# Tuning an antibody against a PepSY-like protein

Our target is a beta-lactamase-inhibitor-like, PepSY-like domain-containing protein from Bacteroidota, and the sequence may cover just one domain. The site spreads across helices, strands and loops, mixing acidic side chains with hydrophobic ones.

Target sequence: MKVFLFYIVCFITTLTFAQSTYTPSKGSKERQEILDIFRKDYDQQTLFKVEHFKINGNWACALVTPLKNNVEYAEPRWGLFNKVGGKWNEVEWSVGIEFQDDFELIDLPVQNGRIAKLIVKKYPTCSMTIFGK

The binder is an antibody Fv, with a heavy chain (HC) and a light chain (LC), each numbered sequentially.

Starting design: VH: EVQLVQSGPEVKKPGASIKVSCRASGYTSDALNMTWVRQAPGQGLEWMGWIRSVFGSTNSAQKFQGRVTMTTDTSTSTAYMEVRSLRSDDTAVYYCARNVYDPEDDIYFHYWGQGTLVTVSS VL: DIVMTQSPLSLPVTLGQPASISCRSSRGLGLRDRINFLNWFQQRPGQSPRRLIHNGSNLDSGVPDRFSGSGSRTDFTLKISRVEAEDVGVYYCMQTFELPRTFGQGTKVEIK

Co-folded model of the target and the binder:
């Protein structure tokens, strides 16, 4: 008589719980990780004025302005980030009001705006709420 | 079709203030970002600053900081630029301008208002 | 502030002939070797300015293809392949790399 082994498979269903949209706290590791991605285009000690920073699940959107001696010295930077394998990665990016990229942003992506709709269409798991206030 | 229509010309005395309006008409996004540029008579273009309506954030050239206020009213699709403590060298045509990208048709537009002449004389 | 220097400041041109305007910045205007934060504008006599070129080389909608932009880092050029009468006016470059945004002095193009 053969012994049957039953395997208990634990399914983690992320679809059962709604994810909330939040701003990472000052000093948090995830805030520093994403801001350090922006720093790759500037000095490692560059500080930012954070005008927008929202996270929902594995997606983040941030708008920052680089500072030098506590003064804005360059055009604002916008970035879309995705967390893969526990690490944040820049997926889309733009600078200033007149961005020049595959995902050209004339205005900042705003909730239910034209640009935000294009982003959500391209990345279906990205919540529209990260573009909201 | 997008148009930017500015308020009419004005004559001011030194020390006064001026508030120039710029109304966007036609279909536009929920955001109303606006750049302001001026041109003194017979001179080149001078960037003054910009406003991003969604966050109410502004930036202006250092020579105007403390004297210039930029605001928007999204319910009327109108941007405003106010210059306080006017001097005779503030005499210029003041322009509003806006960049628009249509990603559906991949078209780039950059719209300018008709200009507002502000004359500052004693 | 980034200083934008145009050359020449006055450019007499012959109809049907090419024309070229130079713009030099005091700093590099490129980011990630993909974006050049340099725009070109035309202001015809008595009119508001009009953008011709964005991002160094990209033609705005409705701008004739006789206009072209080239260059990178600090050196940029606007070319008109065959000048037409309607091309009379003042041409400005403007950097958008750093605040404040700054224009060149302008190049006055006249038919001669």
């Amino acid at each position: 008589m053969k012994v049957f082994l039953f395997y208990i498979v634990c399914f983690i269903t992320t679809l059962t719980f709604a994810q909330s949209t939040y701003t990472p706290s000052k000093g948090s590791k995830e805030r520093q990780e994403i801001l350090d991605i922006f720093r790759k285009d500037y000095d490692q000690q560059t500080l930012f004025k954070v005008e927008h920073f929202k996270i929902n699940g594995n997606w983040a959107c941030a708008l920052v302005t680089p500072l030098k001696n506590n003064v804005e010295y360059a055009e604002p930077r916008w970035g879309l980030f995705n967390k893969v394998g526990g690490k944040w990665n820049e997926v889309e990016w733009s600078v200033g009001i007149e961005f020049q990229d595959d995902f050209e942003l004339i205005d900042l992506p705003v909730q239910n705006g034209r640009i935000a709709k294009l982003i959500v269409k391209k990345y279906p798991t990205c919540s529209m709420t990260i573009f909201g206030k | 079709e997008v148009q930017l229509v500015q308020s009419g010309p004005e004559v001011k005395k030194p020390g006064a203030s001026i508030k120039v309006s710029c109304r966007a008409s036609g279909y536009t996004s929920d955001a109303l970002n606006m750049t302001w540029v001026r041109q003194a008579p017979g001179q080149g273009l001078e960037w003054m600053g910009w406003i991003r309506s969604v966050f109410g954030s502004t930036n202006s050239a250092q020579k105007f900081q403390g004297r210039v206020t930029m605001t928007t009213d999204t319910s009327t699709s109108t941007a405003y630029m106010e210059v306080r403590s006017l001097r005779s060298d503030d005499t210029a045509v003041y322009y509003c301008a806006r960049n628009v990208y249509d990603p559906e048709d991949d078209i780039y537009f950059h719209y300018w208002g008709q200009g507002t002449l502000v004359t500052v004389s004693s | 502030d980034i200083v934008m220097t145009q050359s020449p400041l006055s450019l007499p041109v012959t109809l049907g002939q090419p024309a070229s305007i130079s713009c030099r910045s005091s700093r590099g205007l490129g980011l990630r070797d993909r974006i050049n934060f340099l725009n070109w504008f035309q202001q015809r006599p008595g009119q508001s300015p009009r953008r011709l070129i964005h991002n160094g080389s990209n033609l705005d909608s409705g701008v004739p293809d006789r206009f072209s932009g080239s260059g990178s880092r600090t050196d940029f050029t606007l070319k008109i392949s065959r000048v037409e009468a309607e091309d009379v006016g003042v041409y400005y470059c403007m950097q958008t790399f750093e605040l404040p945004r700054t224009f060149g002095q302008g190049t006055k193009v006249e038919i001669k």

Every structure and every change in binding here is a computer prediction, not a measurement. At each step, we alter the best design so far and compare the result with it. Binder residues carry an HC or LC label, and all others belong to the target.

## Step 1: HC R52I

We begin with HC R52I, and the modelled interaction gets weaker. In CDR-H2, the arginine forms a salt bridge with target E51 and rests against P76. Isoleucine is short, branched and uncharged, so it cannot make that bridge, which probably explains the loss. The variant's placement is too uncertain to read new contacts from it, and we keep the starting design.

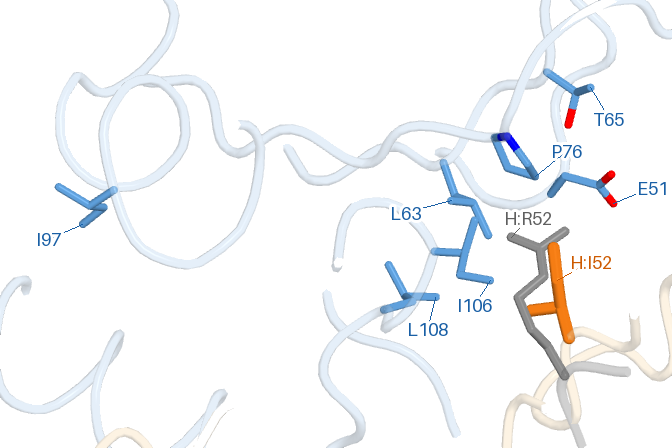
HC R52I near target E51, P76 and I97, with the old side chain in gray, the new one in orange and target residues in blue. The close-ups each come from a single predicted structure, whose polar contacts are dashed; the discussion ignores those that don't recur across predictions.

## Step 2: HC F55Y

With HC F55Y, the modelled interaction grows stronger. This CDR-H2 phenylalanine lies against target L63 and L108. Tyrosine retains the ring and the L63 contact, but meets E51 and P109 in place of L108. Its hydroxyl may suit a spot where hydrophobic and polar surface meet.

The whole antibody also shifts: LC L99 gains a backbone hydrogen bond with target Y73, while HC V54 leaves V110. Some of the benefit may therefore arise away from the swap. This becomes the best design so far.

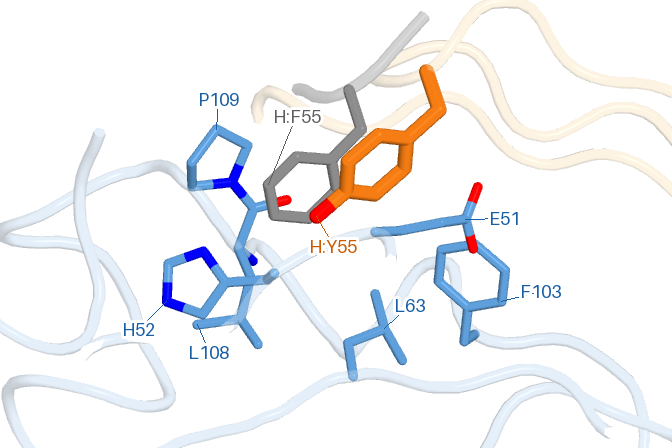
HC F55Y, shown with target E51, L63, L108 and P109.

## Step 3: LC F37V and LC H54I

Next come LC F37V and LC H54I together, and the modelled interaction strengthens. In CDR-L1, the phenylalanine presses against target V95, which the smaller valine only grazes. In the framework, a histidine that brushes Q100 gives way to an isoleucine that brushes F99.

Those light contacts explain little, but the antibody moves, and HC N33 gains a hydrogen bond to target D101, as does HC W50 to E75. Perhaps removing bulk lets the Fv settle more comfortably. We cannot divide the credit between the swaps, and both go forward.

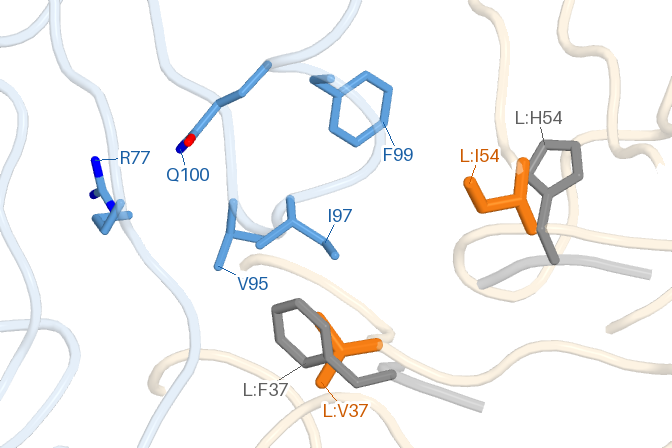
LC F37V and LC H54I, shown with target V95, F99 and Q100.

## Step 4: HC E104G

HC E104G weakens the modelled interaction. The glutamate, in CDR-H3, leans on target L118, while glycine hardly reaches it. Glycine removes both a side chain and a charge, and it makes the backbone more flexible, so the cost could lie within the loop as well as at the interface. The glutamate stays.

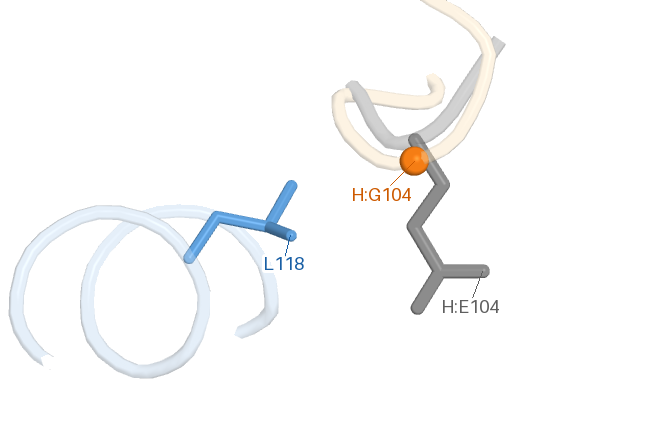
HC E104G beside target L118.

## Step 5: HC N33R and LC I35V

When we combine HC N33R with LC I35V, the modelled interaction gets much weaker. The CDR-H1 asparagine sits against target D101 and hydrogen-bonds to it, whereas arginine reaches to E75 for a salt bridge. In CDR-L1, trimming isoleucine to valine gives up the contact with W93.

The antibody shifts, HC W50 and HC R52 both lose target I97, and HC R98 loses its bridge to D101. The new charge pair apparently cannot make up for this disruption. Either swap could be responsible, and we keep neither.

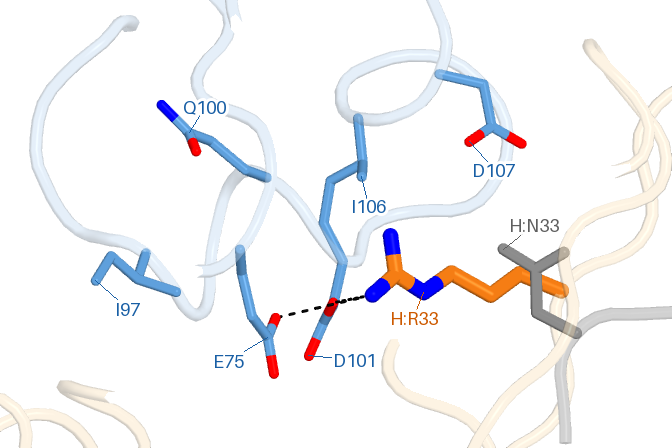
HC N33R, shown with target E75, I97 and D101.

## Step 6: HC N33Y and HC V54T

The pair HC N33Y and HC V54T leaves the modelled interaction weaker. Tyrosine covers target I97 and D101 but lacks the asparagine's hydrogen bond. In CDR-H2, threonine touches target E104, where valine has no consistent partner. Elsewhere, HC D102 loses its salt bridge with R114, and HC R52 comes away from P76.

Both larger replacements for HC N33 lose the hydrogen bond to D101, suggesting that a compact polar residue fits here, though neither is tested alone. We set this pair aside.

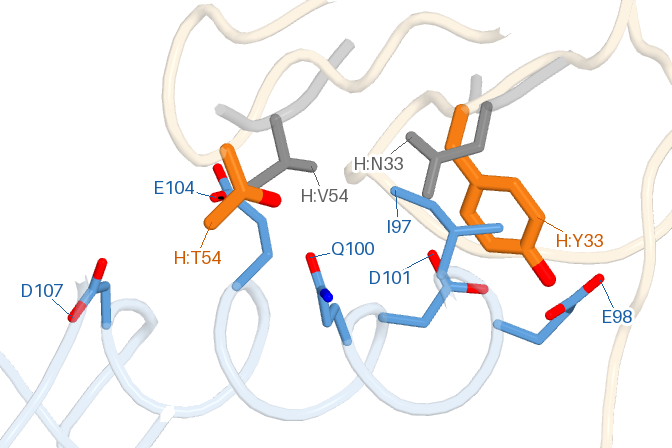
HC N33Y and HC V54T, shown with target I97, D101 and E104.

## Step 7: LC E98R

After LC E98R, the modelled interaction is essentially unchanged. This CDR-L3 position touches target Y73 with either side chain, and arginine adds a salt bridge to D43. Why no gain? An exposed charge pair competes with water, so its net value may be small. The best design so far retains glutamate.

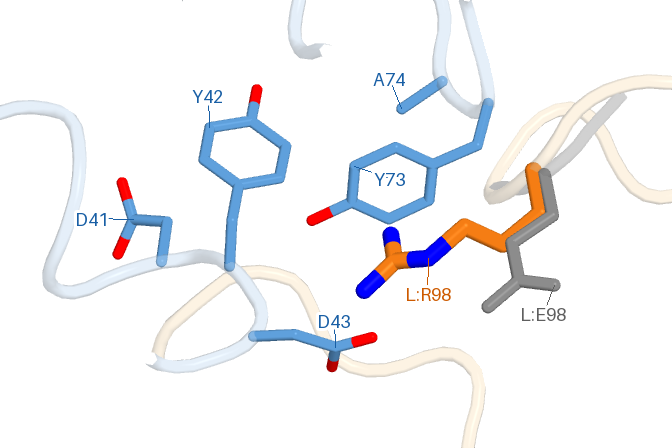
LC E98R, shown with target D43 and Y73.

## Step 8: LC L99N

One position along, LC L99N makes the modelled interaction far weaker. The leucine nestles along target E72, Y73, A74 and E75, and its backbone hydrogen-bonds to that of Y73. Asparagine is similar in size but polar, and probably a poor substitute against the nonpolar parts of this loop. No reliable bound arrangement emerges, so we cannot say which contacts survive. Leucine remains.

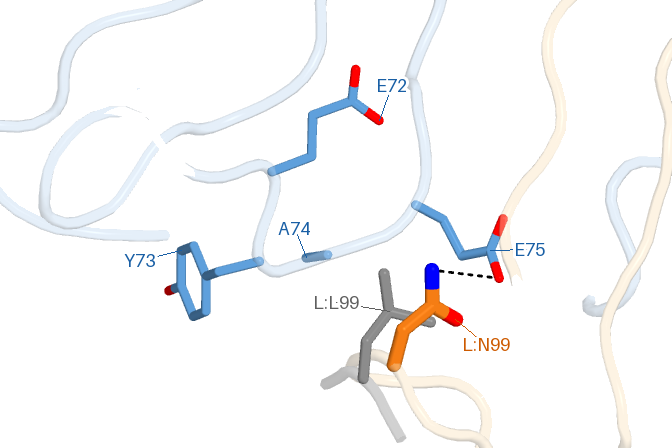
LC L99N beside the target loop from E72 to E75.

## Step 9: HC R52D

The modelled interaction weakens sharply with HC R52D. By now the arginine bridges to target E51, lies against P76 and I97, and hydrogen-bonds to Q100. Aspartate only skims I97, Q100 and L105. The antibody shifts, and HC Y55 trades L63 for L105.

Like isoleucine, aspartate lacks the reach and charge to pair with E51, and it may also be repelled by this acidic surface. We discard the swap.

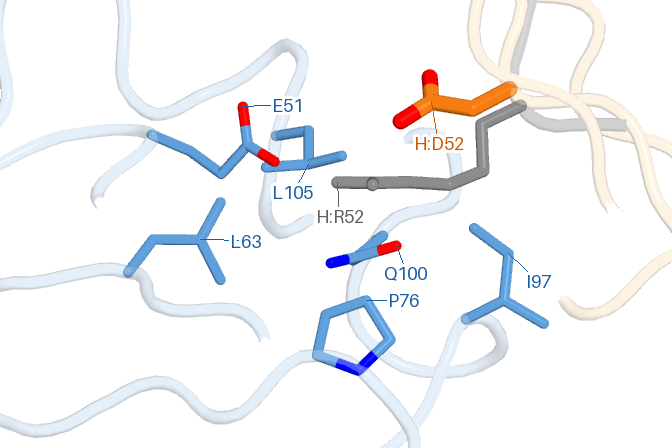
HC R52D, shown with target E51, P76, I97 and Q100.

## Step 10: LC R32Y

LC R32Y gives a stronger modelled interaction. This CDR-L1 arginine starts out in salt bridges with target D41 and E90, but in the best design so far it simply touches D41 and hydrogen-bonds to the backbone of K40. Tyrosine makes only glancing contact with those two residues.

Farther off, LC R101 gains close contact with target E75, while LC E98 leaves Y73. The contacts don't clearly explain the improvement, although dropping a charge with no salt-bridge partner may help. We carry the tyrosine forward.

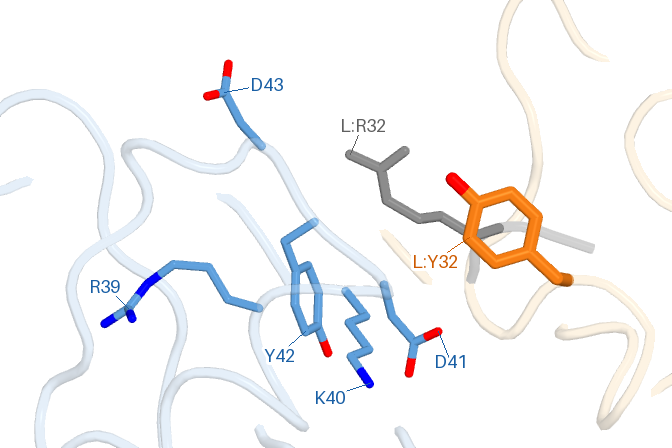
LC R32Y, shown with target K40 and D41.

## Step 11: HC E104L

Back in CDR-H3, we try HC E104L, and the modelled interaction gets weaker. Leucine might seem a natural partner for target L118, yet it merely grazes that residue, just as the glutamate now does. The contacts offer no explanation. Since glycine also loses ground here, the glutamate's charge or its influence on loop shape may matter, and we leave it in place.

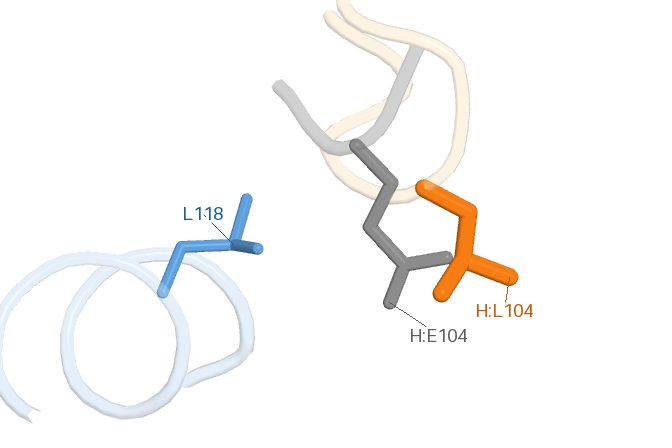
HC E104L beside target L118.

## Step 12: LC R101L

Making LC R101L brings a much weaker modelled interaction. The CDR-L3 arginine lies against target E75 and forms salt bridges with both E75 and target E98. Leucine offers no charge to either, which is the likely cause, though the variant's position on the target is too doubtful to inspect. We hold on to the arginine.

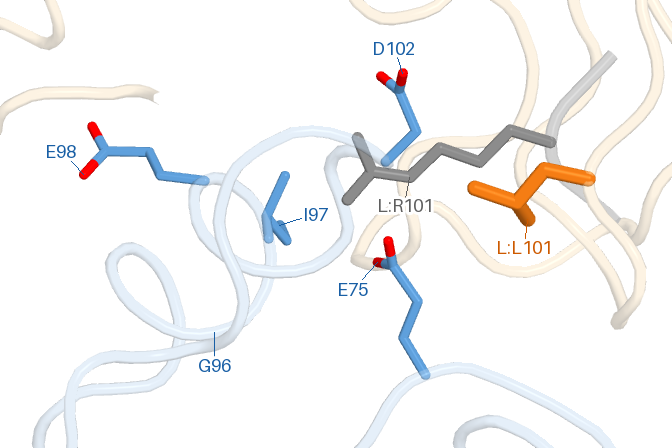
LC R101L, shown with target E75 and E98.

## Step 13: HC R98P and LC I54V

Together, HC R98P and LC I54V weaken the modelled interaction. At the base of CDR-H3, the arginine bridges to target D101, while proline has no lasting contact and constrains the backbone. The framework isoleucine now sits against target F99, but the shorter valine only brushes Q100. HC A31 also loses touch with D101.

Each swap removes a plausibly useful contact, so we cannot single out either one. Neither is retained.

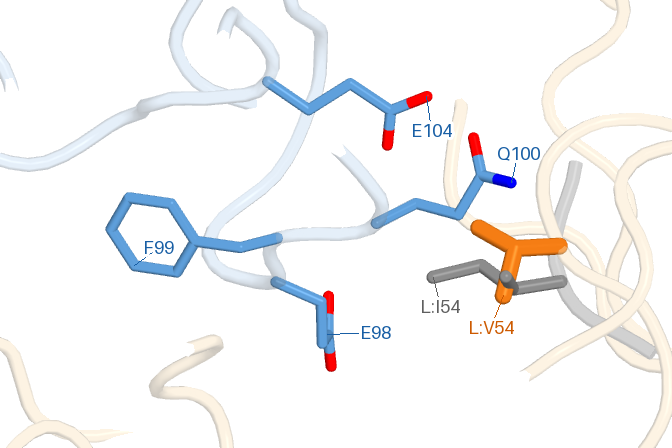
LC I54V, shown with target F99 and Q100.

## Step 14: HC Y101F and LC T96S

With HC Y101F and LC T96S, the modelled interaction holds about level. In CDR-H3, phenylalanine preserves the tyrosine's backbone hydrogen bond to target R114, adds another to D102 and touches F99. In CDR-L3, serine and threonine alike lie just at the edge of E75 and V95.

Both swaps are conservative and appear tolerated, although opposing effects could cancel. The best design so far stays as it is.

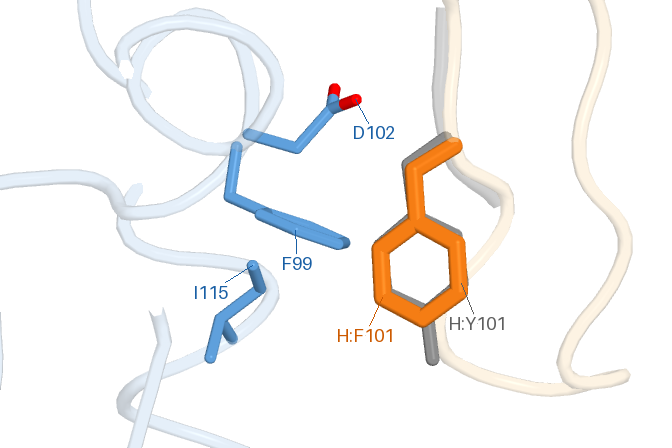
HC Y101F, shown with target F99 and D102.

## Step 15: HC R52K

Under HC R52K, the modelled interaction becomes far weaker. Lysine keeps the positive charge and the contact with target I97, but loses both the E51 salt bridge and P76. HC W50 slips off P76 too, and LC L99 loses E72.

Charge alone seems insufficient. Taken with isoleucine and aspartate, this suggests that the site needs arginine's length and its flat guanidinium group. We keep the arginine.

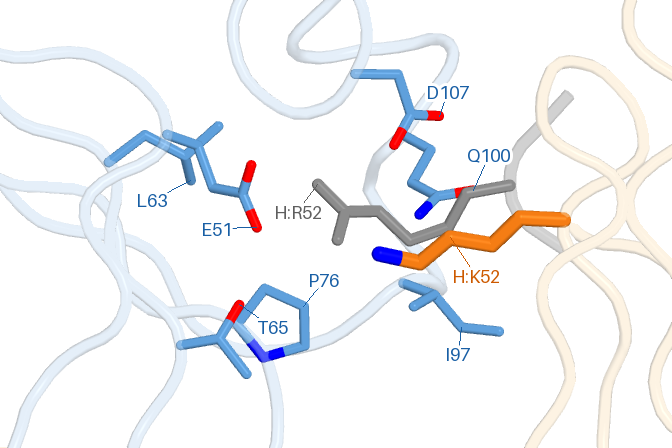
HC R52K, shown with target E51, P76 and I97.

## The resulting design

The overall best is the design from step 10, carrying HC F55Y, LC F37V, LC H54I and LC R32Y. Its modelled interaction is far stronger than the starting design's, and its interface is predicted with confidence.

Final design: VH: EVQLVQSGPEVKKPGASIKVSCRASGYTSDALNMTWVRQAPGQGLEWMGWIRSVYGSTNSAQKFQGRVTMTTDTSTSTAYMEVRSLRSDDTAVYYCARNVYDPEDDIYFHYWGQGTLVTVSS VL: DIVMTQSPLSLPVTLGQPASISCRSSRGLGLYDRINVLNWFQQRPGQSPRRLIINGSNLDSGVPDRFSGSGSRTDFTLKISRVEAEDVGVYYCMQTFELPRTFGQGTKVEIK

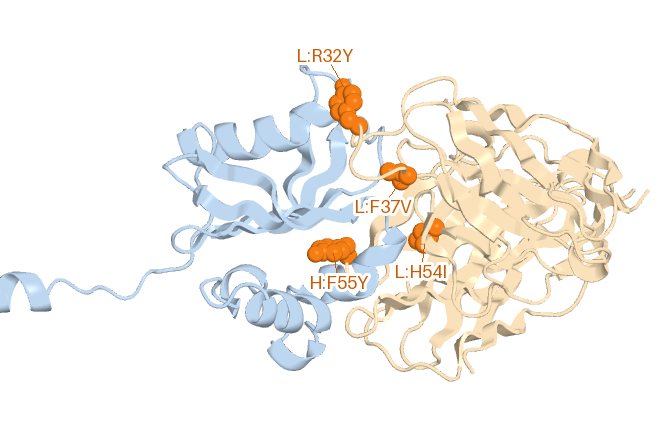
The whole final complex, with the target in pale blue, the binder in pale orange and the side chains that differ from the start as orange spheres.

## What this target wants from a binder

The predictions favor well-placed arginines facing the target's acids: HC R52 at E51, and LC R101 at E75 and E98. They also favor hydrophobic LC L99 along the E72 to E75 loop. Replacing any of these alone can greatly weaken predicted binding. Evidence from paired swaps, which is less direct, supports compact, polar HC N33 and positive HC R98 at target D101, along with LC I35 at W93.

Around that core, the predictions prefer tyrosine at HC 55, beside target L63, and at LC 32, near K40 and D41. They also prefer the combination of a small LC V37 by V95 and a hydrophobic LC I54 by F99.

Avoid treating lysine as equivalent to arginine at HC 52, making LC 99 polar, or replacing HC E104 with glycine or leucine. Finally, don't count on a new salt bridge to raise predicted affinity: here the predictions favor preserving the charge pairs that fit together with the surrounding hydrophobic contacts.